The target is an endonuclease domain-containing protein from Rhodococcus.

Target sequence: MTGVGGLDRILALVDGGAASPPETHTRLLLIRAGLPAPETQIEVFDGDRFVARADLGWKQWRVLVEYDGSHHWTDPAQRTSDIERYALLPELGWTVIRVGADLLDRRSGVLVERVRDALRRAGAPV

Starting binder sequence: SREWRYIKRILLEELEEQLEEVDLEELKKVYRLFEKAVKKQFKNYDPKEVEELLKDLRKIYEKELKKKKKQQ

Predicted structure:
């Protein structure tokens, strides 16, 4: 092996953008667990209509990971109740995994396996 | 902050694992790439906390360098 896997993981460390500490913690946890590096700032559309911008996820498998303590959206004019948005995303075919401080800090193994299961059910090689 | 402690732990463990996997001649290159990535990712964080992390990363590198020289 030429060490390509190690270089890829180092490069993934810098792809997180200007994310909050909990979002960065979540992203690094998922990368460290051997999951595919998540994309950031994923925009979800219903046709031409903007629905949401998620912090982390995988467009290929329609899986999103959202830290619950960060309830700010980048487009205030598009802001609806979080309840309505989270009901709509599954209807559009997205699996949304919500992450709170307890899950992230104290039960991170559960978080990782929940994400892995969602990715596996979507066909990811995890 | 508590998130920062977890982030540091993850990064320290990742560097240690990466350095364990390479030979002595690639050790410094991997360390420098990792250090650069950390500086870039956390450039907007508290500089004192980032510098503390960088010092801990260096300690891991120095420990692994010494270990690999003995194994040579």
């Amino acid at each position: 092996m030429t060490g390509v896997g190690g270089l890829d993981r180092i490069l993934a460390l810098v792809d997180g953008g200007a994310a909050s500490p909990p979002e960065t913690h979540t992203r690094l946890l998922l990368i460290r667990a051997g999951l595919p590096a998540p994309e950031t700032q994923i925009e979800v559309f219903d046709g031409d209509r903007f629905v949401a911008r998620a912090d982390l996820g995988w467009k290929q498998w329609r899986v999103l990971v959202e830290y619950d303590g960060s309830h700010h959206w980048t487009d205030p004019a598009q802001r609806t109740s979080d309840i309505e948005r989270y009901a709509l995303l599954p209807e559009l075919g997205w699996t949304v995994i919500r992450v709170g401080a307890d899950l992230l800090d104290r039960r991170s193994g559960v978080l990782v396996e929940r994400v892995r299961d969602a990715l596996r059910r979507a066909g990811a090689p995890v | 902050s508590r998130e920062w402690r977890y982030i540091k732990r993850i990064l320290l463990e990742e560097l240690e694992e990466q350095l364990e996997e390479v030979d002595l001649e690639e050790l410094k290159k991997v360390y420098r790439l990792f250090e650069k990535a950390v500086k870039k990712q956390f450039k907007n964080y508290d500089p004192k906390e980032v510098e503390e992390l960088l010092k801990d990363l260096r300690k891991i590198y120095e420990k692994e360098l010494k270990k690999k020289k003995k194994q040579q």

Every structure and every effect on binding here is a computational call, not a measurement.

## Mutant 1

Would E3I, in the binder's first helix, likely compromise its hold on the target?

Prediction: Unlikely; the hold would probably tighten. Glu3 lies against target Pro21 and Pro22, with its negative charge near target Asp105. Ile3 keeps both proline contacts and presumably relieves the repulsion. This mutant becomes the working design.

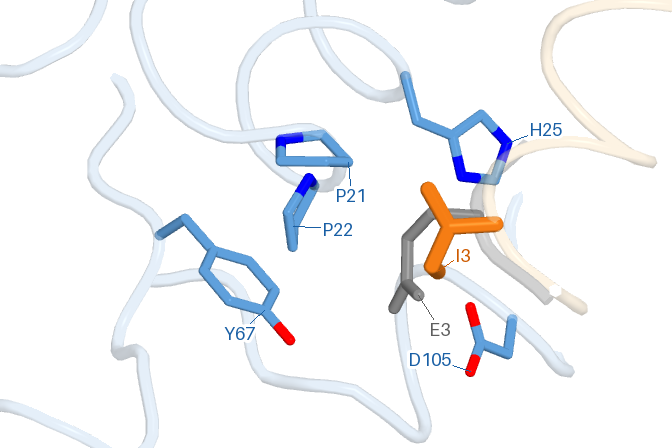
E3I, with the old side chain gray, the new one orange, and target residues including Pro21, Pro22 and Asp105 blue. Throughout, dashed lines are the polar contacts of just the one model drawn; the text goes by what most predictions agree on, which may be fewer bonds.

## Mutant 2

Do I10N and L11Y, both in the first helix, favour binding or disfavour it?

Prediction: They are expected to disfavour it strongly. Ile10 rests against target Leu28, Leu29 and Arg32, and Leu11 against target Leu13. The mutant cannot be placed reliably on the target and is dropped. Polar asparagine may suit the leucines poorly, or tyrosine may be too bulky.

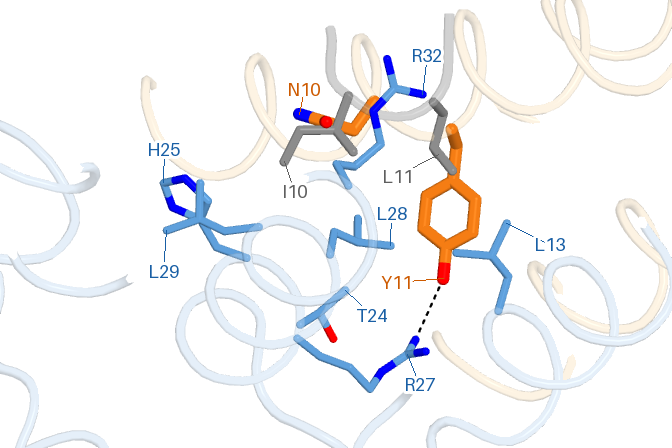
I10N and L11Y, with target Leu13, Leu28, Leu29 and Arg32.

## Mutant 3

How does binding shift, if at all, with Q18I in the first helix and A37G in the second?

Prediction: Modelled binding shifts upward. Ile18 gives up glutamine's hydrogen bond to the backbone of target Gly6 but stays against target Ile10, plausibly a better match for a nonpolar side chain. Gly37 loses alanine's contact with target Leu13 and only grazes target Val14. Neither substitution can be credited alone, and both are kept.

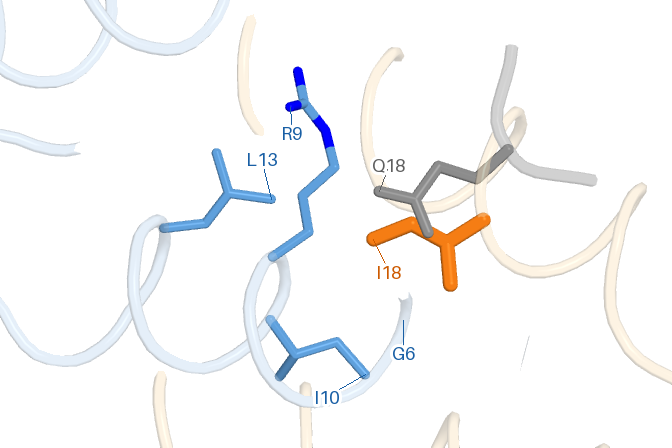
Q18I, with target Gly6, Arg9, Ile10 and Leu13.

## Mutant 4

Is E14T, in the first helix, a gain-of-affinity substitution?

Prediction: No, computed affinity falls sharply. Glu14 forms a salt bridge with target Arg9 and touches target Leu13, whereas Thr14 keeps only the leucine contact. Threonine's short, branched side chain may lack reach or weaken the helix. Glu14 stays.

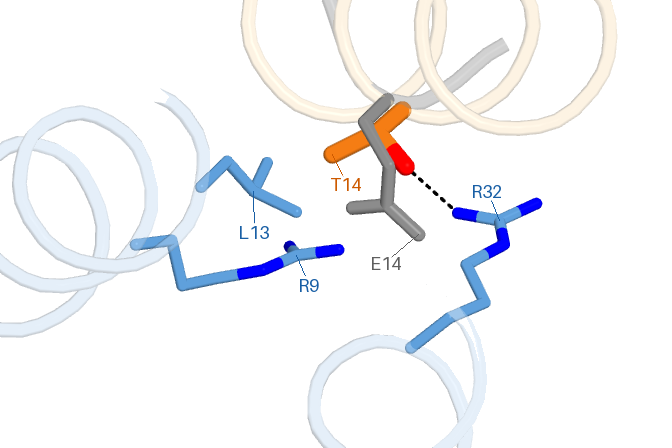
E14T, with target Arg9, Leu13 and Arg32.

## Mutant 5

Any binding penalty from K43A, in a binder loop?

Prediction: None is expected, and no bonus either. Neither lysine nor alanine makes lasting contact with the target here, which may explain the indifference. The working design keeps Lys43.

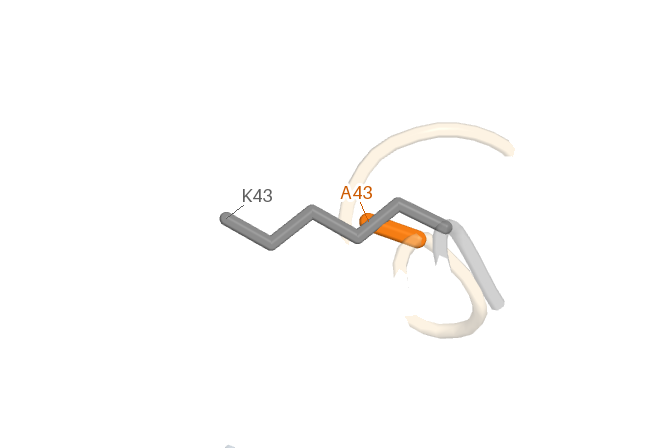
K43A, with no target residue near enough to draw.

## Mutant 6

Would V30L and L33A, in the second helix, likely compromise the binder's hold?

Prediction: Unlikely; a firmer hold is expected. Val30 only brushes target Ile10, while the longer Leu30 settles against target Gly6, Leu7 and Ile10. Ala33 largely gives up leucine's contact with target Ile10. Together they may cover this nonpolar patch better, and both join the working design.

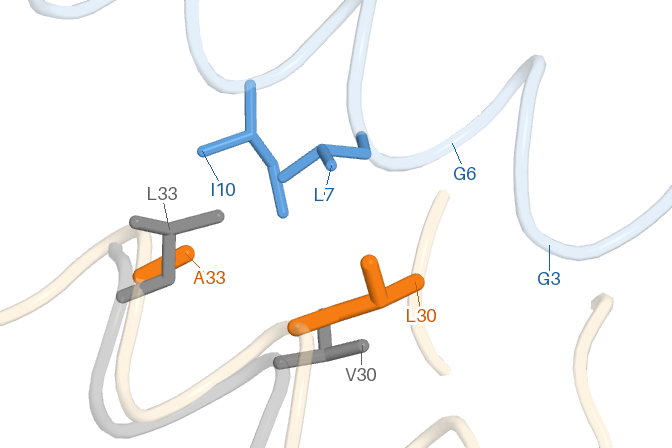
V30L and L33A, with target Gly6, Leu7 and Ile10.

## Mutant 7

Do G37Y in the second helix and Y45W in the following loop favour binding or disfavour it?

Prediction: They heavily disfavour modelled binding. Gly37 skims target Val14, and Tyr45 leans on target Pro21. The mutant has no trustworthy bound arrangement, so crowding by either larger residue is only a guess. Neither is kept.

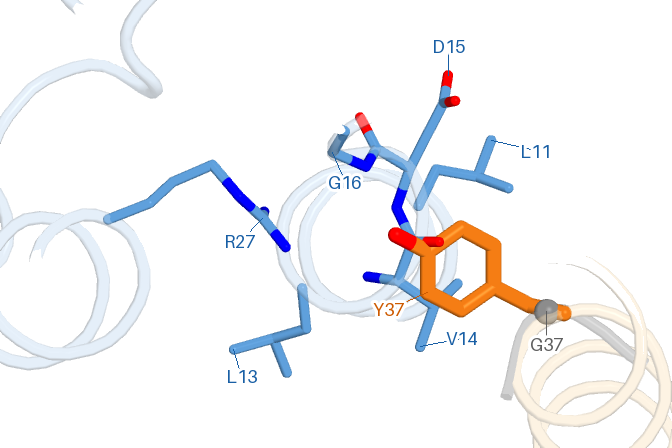
G37Y laid onto the working design's pose, with target Leu13, Val14 and Arg27.

## Mutant 8

How does binding shift, if at all, with L30E and V38A in the second helix?

Prediction: Computed binding shifts far downward. Leu30 covers target Gly6, Leu7 and Ile10, while Val38 scarcely reaches target Val14. Where the mutant sits is uncertain. A charge on the nonpolar patch is a plausible cause, though V38A may contribute. Both are discarded.

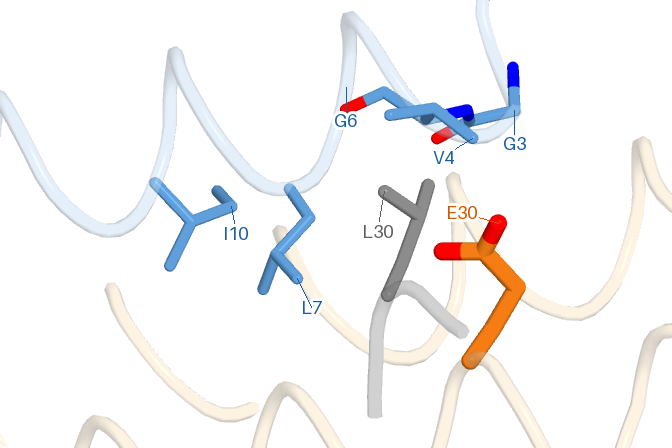
L30E, with target Gly6, Leu7 and Ile10.

## Mutant 9

Is Y6G, in the first helix, a gain-of-affinity substitution?

Prediction: Yes, predicted affinity improves. Tyr6 lies against target His25, which the new glycine hardly touches, and binder Arg2 gains a contact with target Asp105. These contacts do not clearly explain why losing the ring helps. Y6G is carried forward.

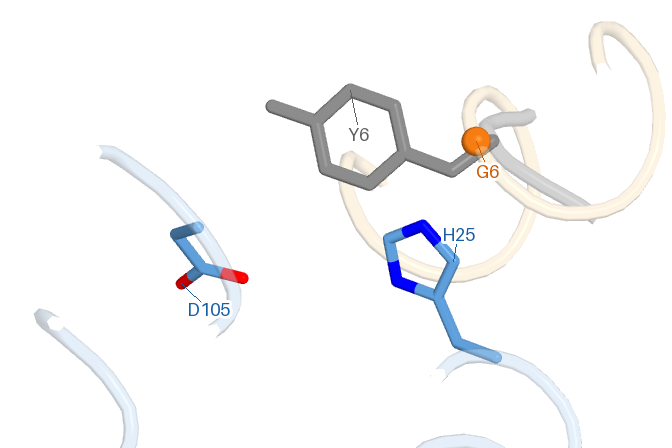
Y6G, with target His25 and Asp105.

## Mutant 10

Any binding penalty from Y45D, in the loop after the second helix?

Prediction: No real penalty or bonus is computed. Asp45 loses most of tyrosine's contact with target Pro21, suggesting that this contact contributes little. Tyr45 remains.

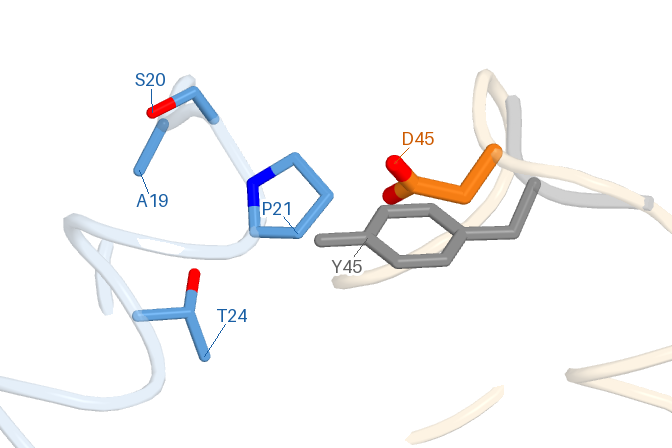
Y45D, with target Ala19, Ser20, Pro21 and Thr24.

## Mutant 11

Would I3Y, in the first helix, likely compromise the binder's hold?

Prediction: Unlikely; the hold probably stays about the same. Tyr3 retains isoleucine's contacts with target Pro21, Pro22 and His25, reaches target Leu104 and hydrogen-bonds to target Tyr67. An uncharged side chain over the prolines seems to be enough. Ile3 stays.

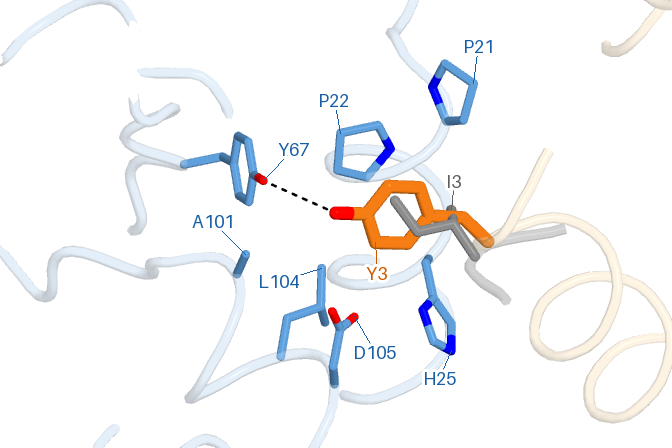
I3Y, with target Pro21, Pro22, His25, Tyr67 and Leu104.

## Mutant 12

Does I7T, in the first helix, favour binding or disfavour it?

Prediction: Neither, it seems. Ile7 nestles among target Pro21, Thr24, His25 and Leu28. Thr7 keeps the leucine contact and hydrogen-bonds to the histidine, perhaps offsetting the lost packing. The working design retains Ile7.

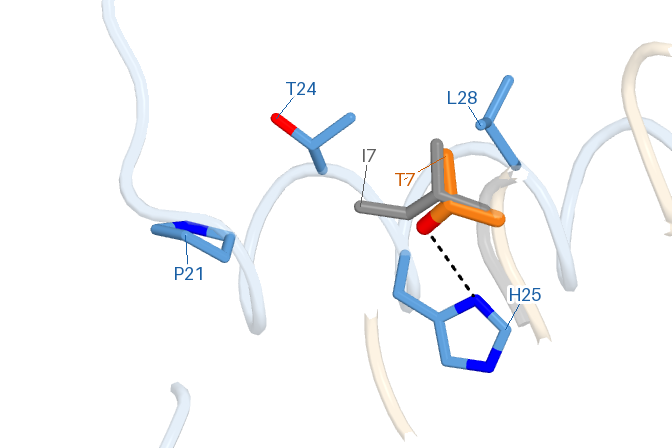
I7T, with target Pro21, Thr24, His25 and Leu28.

## Mutant 13

How does binding shift, if at all, with I7V at the same position?

Prediction: Modelled binding drops steeply. Val7 still meets target Thr24, His25 and Leu28 but loses Pro21, and binder Arg9 comes near the like-charged target Arg32. Valine may sacrifice packing without threonine's compensating hydrogen bond, although so small a change hardly explains the size of the drop. I7V is set aside.

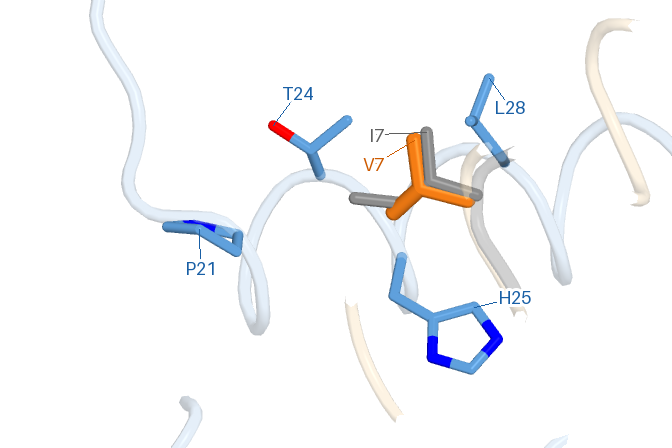
I7V, with target Pro21, Thr24, His25 and Leu28.

## Mutant 14

Are E14Y and I18Q, in the first helix, a gain-of-affinity pair?

Prediction: No, they greatly reduce predicted affinity. Tyr14 trades the salt bridge with target Arg9 for contacts with target Ile10 and Arg32, still touching Leu13. Gln18 loses isoleucine's packing against target Arg9 and Ile10, and binder Glu13 loses its salt bridge to target Arg32. Either substitution could be responsible, and neither is kept.

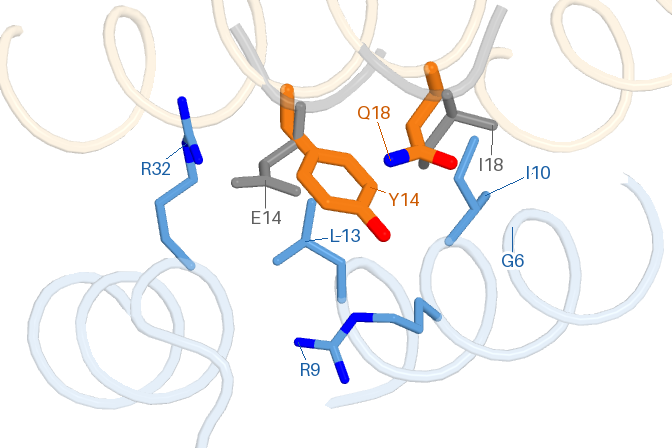
E14Y and I18Q, with target Arg9, Ile10, Leu13 and Arg32.

## Mutant 15

Any binding penalty from R2V, at the start of the first helix?

Prediction: None is predicted, nor any bonus. Arginine and valine both touch target Asp105, so the positive charge appears dispensable here. Arg2 remains.

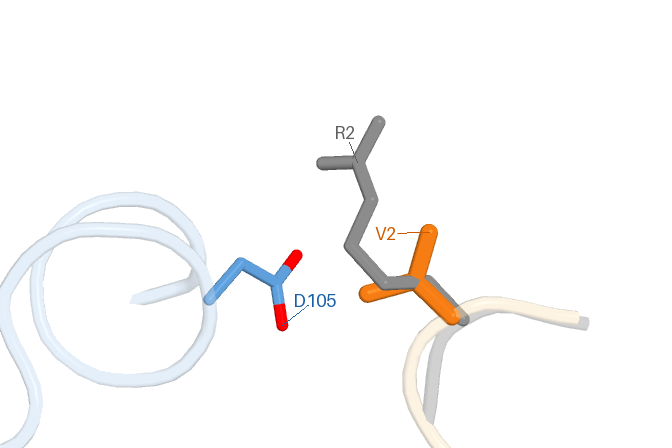
R2V, with target Asp105.

## Mutant 16

Would V22S in a loop and F34M in the second helix likely compromise the binder's hold?

Prediction: Unlikely; the expected hold is much the same. Neither Val22 nor Ser22 steadily touches the target. Phe34 spans target Ile10, Leu13 and Val14, whereas Met34 meets only the isoleucine. Binder Leu11 and Leu15 pick up target Leu13, possibly compensating. The working design is unchanged.

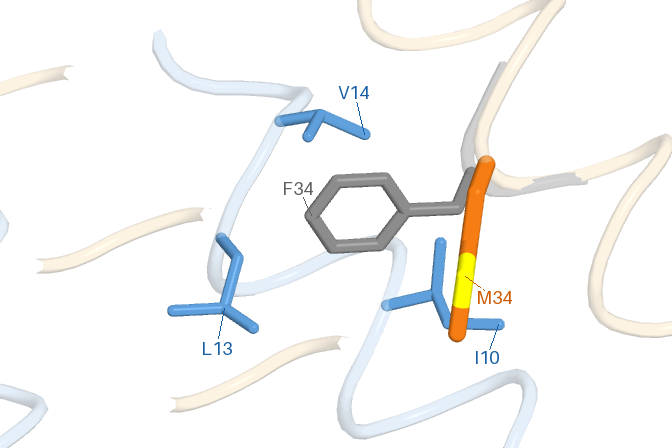
F34M, with target Ile10, Leu13 and Val14.

## Mutant 17

Do E14M in the first helix and A33I in the second favour binding or disfavour it?

Prediction: They are expected to favour it. Met14 gives up the salt bridge with target Arg9, keeps target Leu13 and extends to target Ile31 and Arg32. Ile33 presses against target Leu7, which alanine only grazes. Added nonpolar contact may outweigh the lost charge pair, though each substitution's share is unknown. Both enter the working design.

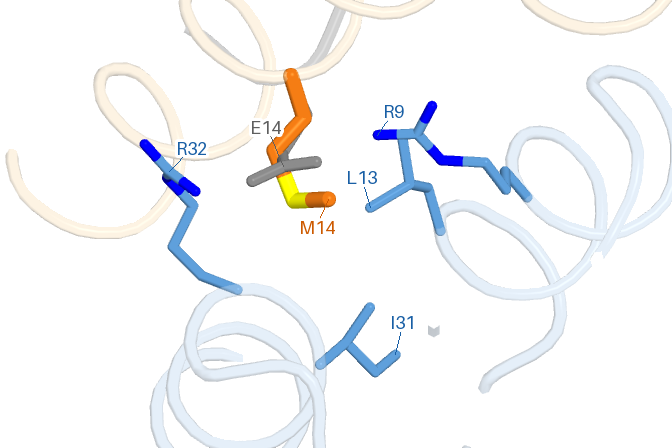
E14M, with target Arg9, Leu13, Ile31 and Arg32.

## Mutant 18

How does binding shift, if at all, with E17Y in the first helix and Q41T in the second?

Prediction: Computed binding shifts downward. Tyr17 lies along target Arg9 but cannot form glutamate's salt bridge. Gln41 hydrogen-bonds to the backbone of target Gly16 and Gly17, while the shorter Thr41 bonds to that of target Val14 instead. Either exchange may be costly, and both are dropped.

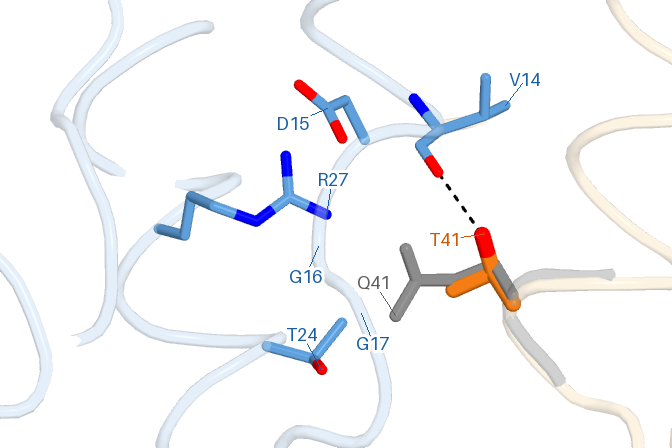
Q41T, with target Val14, Gly16 and Gly17.

## Mutant 19

Are M14Y and E17T, in the first helix, a gain-of-affinity pair?

Prediction: No, modelled affinity is far lower. Tyr14 keeps methionine's contacts with target Leu13 and Arg32 and hydrogen-bonds to the backbone of target Ile31 and Arg32, but no longer packs against Ile31. Thr17 loses the salt bridge to target Arg9. The new hydrogen bonds apparently cannot make up for the combined losses, and neither substitution is kept.

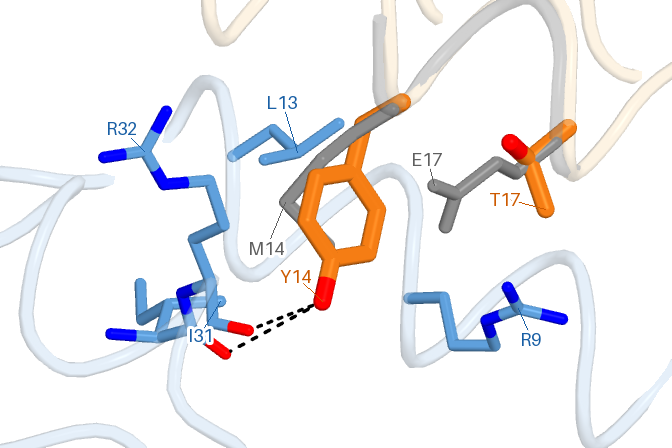
M14Y and E17T, with target Arg9, Leu13, Ile31 and Arg32.

## What this target wants

The best design overall is mutant 17, which is predicted to bind far better than the starting binder. It carries E3I, Y6G, E14M, Q18I, V30L, L33I and A37G.

Final sequence: SRIWRGIKRILLEMLEEILEEVDLEELKKLYRIFEKGVKKQFKNYDPKEVEELLKDLRKIYEKELKKKKKQQ

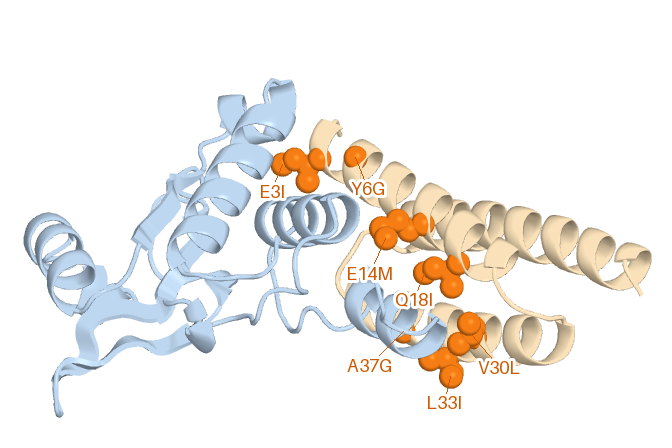
The final complex, with the target pale blue, the binder pale orange and side chains that differ from the start as orange spheres.

The predictions favour a largely nonpolar binder face. On the first helix, binder position 3 suits isoleucine or tyrosine over target Pro21 and Pro22. Binder Ile7, Ile10 and Leu11 follow the target helix bearing His25 and Leu28, with threonine tolerated at position 7. Flexible methionine at binder position 14 and aliphatic side chains at 18, 30 and 33 cover target Leu7, Ile10 and Leu13 alongside binder Phe34, although each of those four arrives with a second substitution.

Polar contacts complete the modelled interface. Binder Glu13 pairs with target Arg32, binder Glu17 and Glu21 pair with target Arg9, and binder Gln41 reaches the backbone of target Gly16 and Gly17. Binder position 6 does better with glycine than tyrosine, while positions 2, 43 and 45 tolerate the single substitutions tried.

The predictions argue against glutamate at binder position 3, valine at 7 and threonine at 14. Less certainly, because the evidence comes from pairs, they also disfavour polar replacements at 10, 18 and 30, tyrosine at 11, 14 or 37, and the loss of binder Glu17 or Gln41.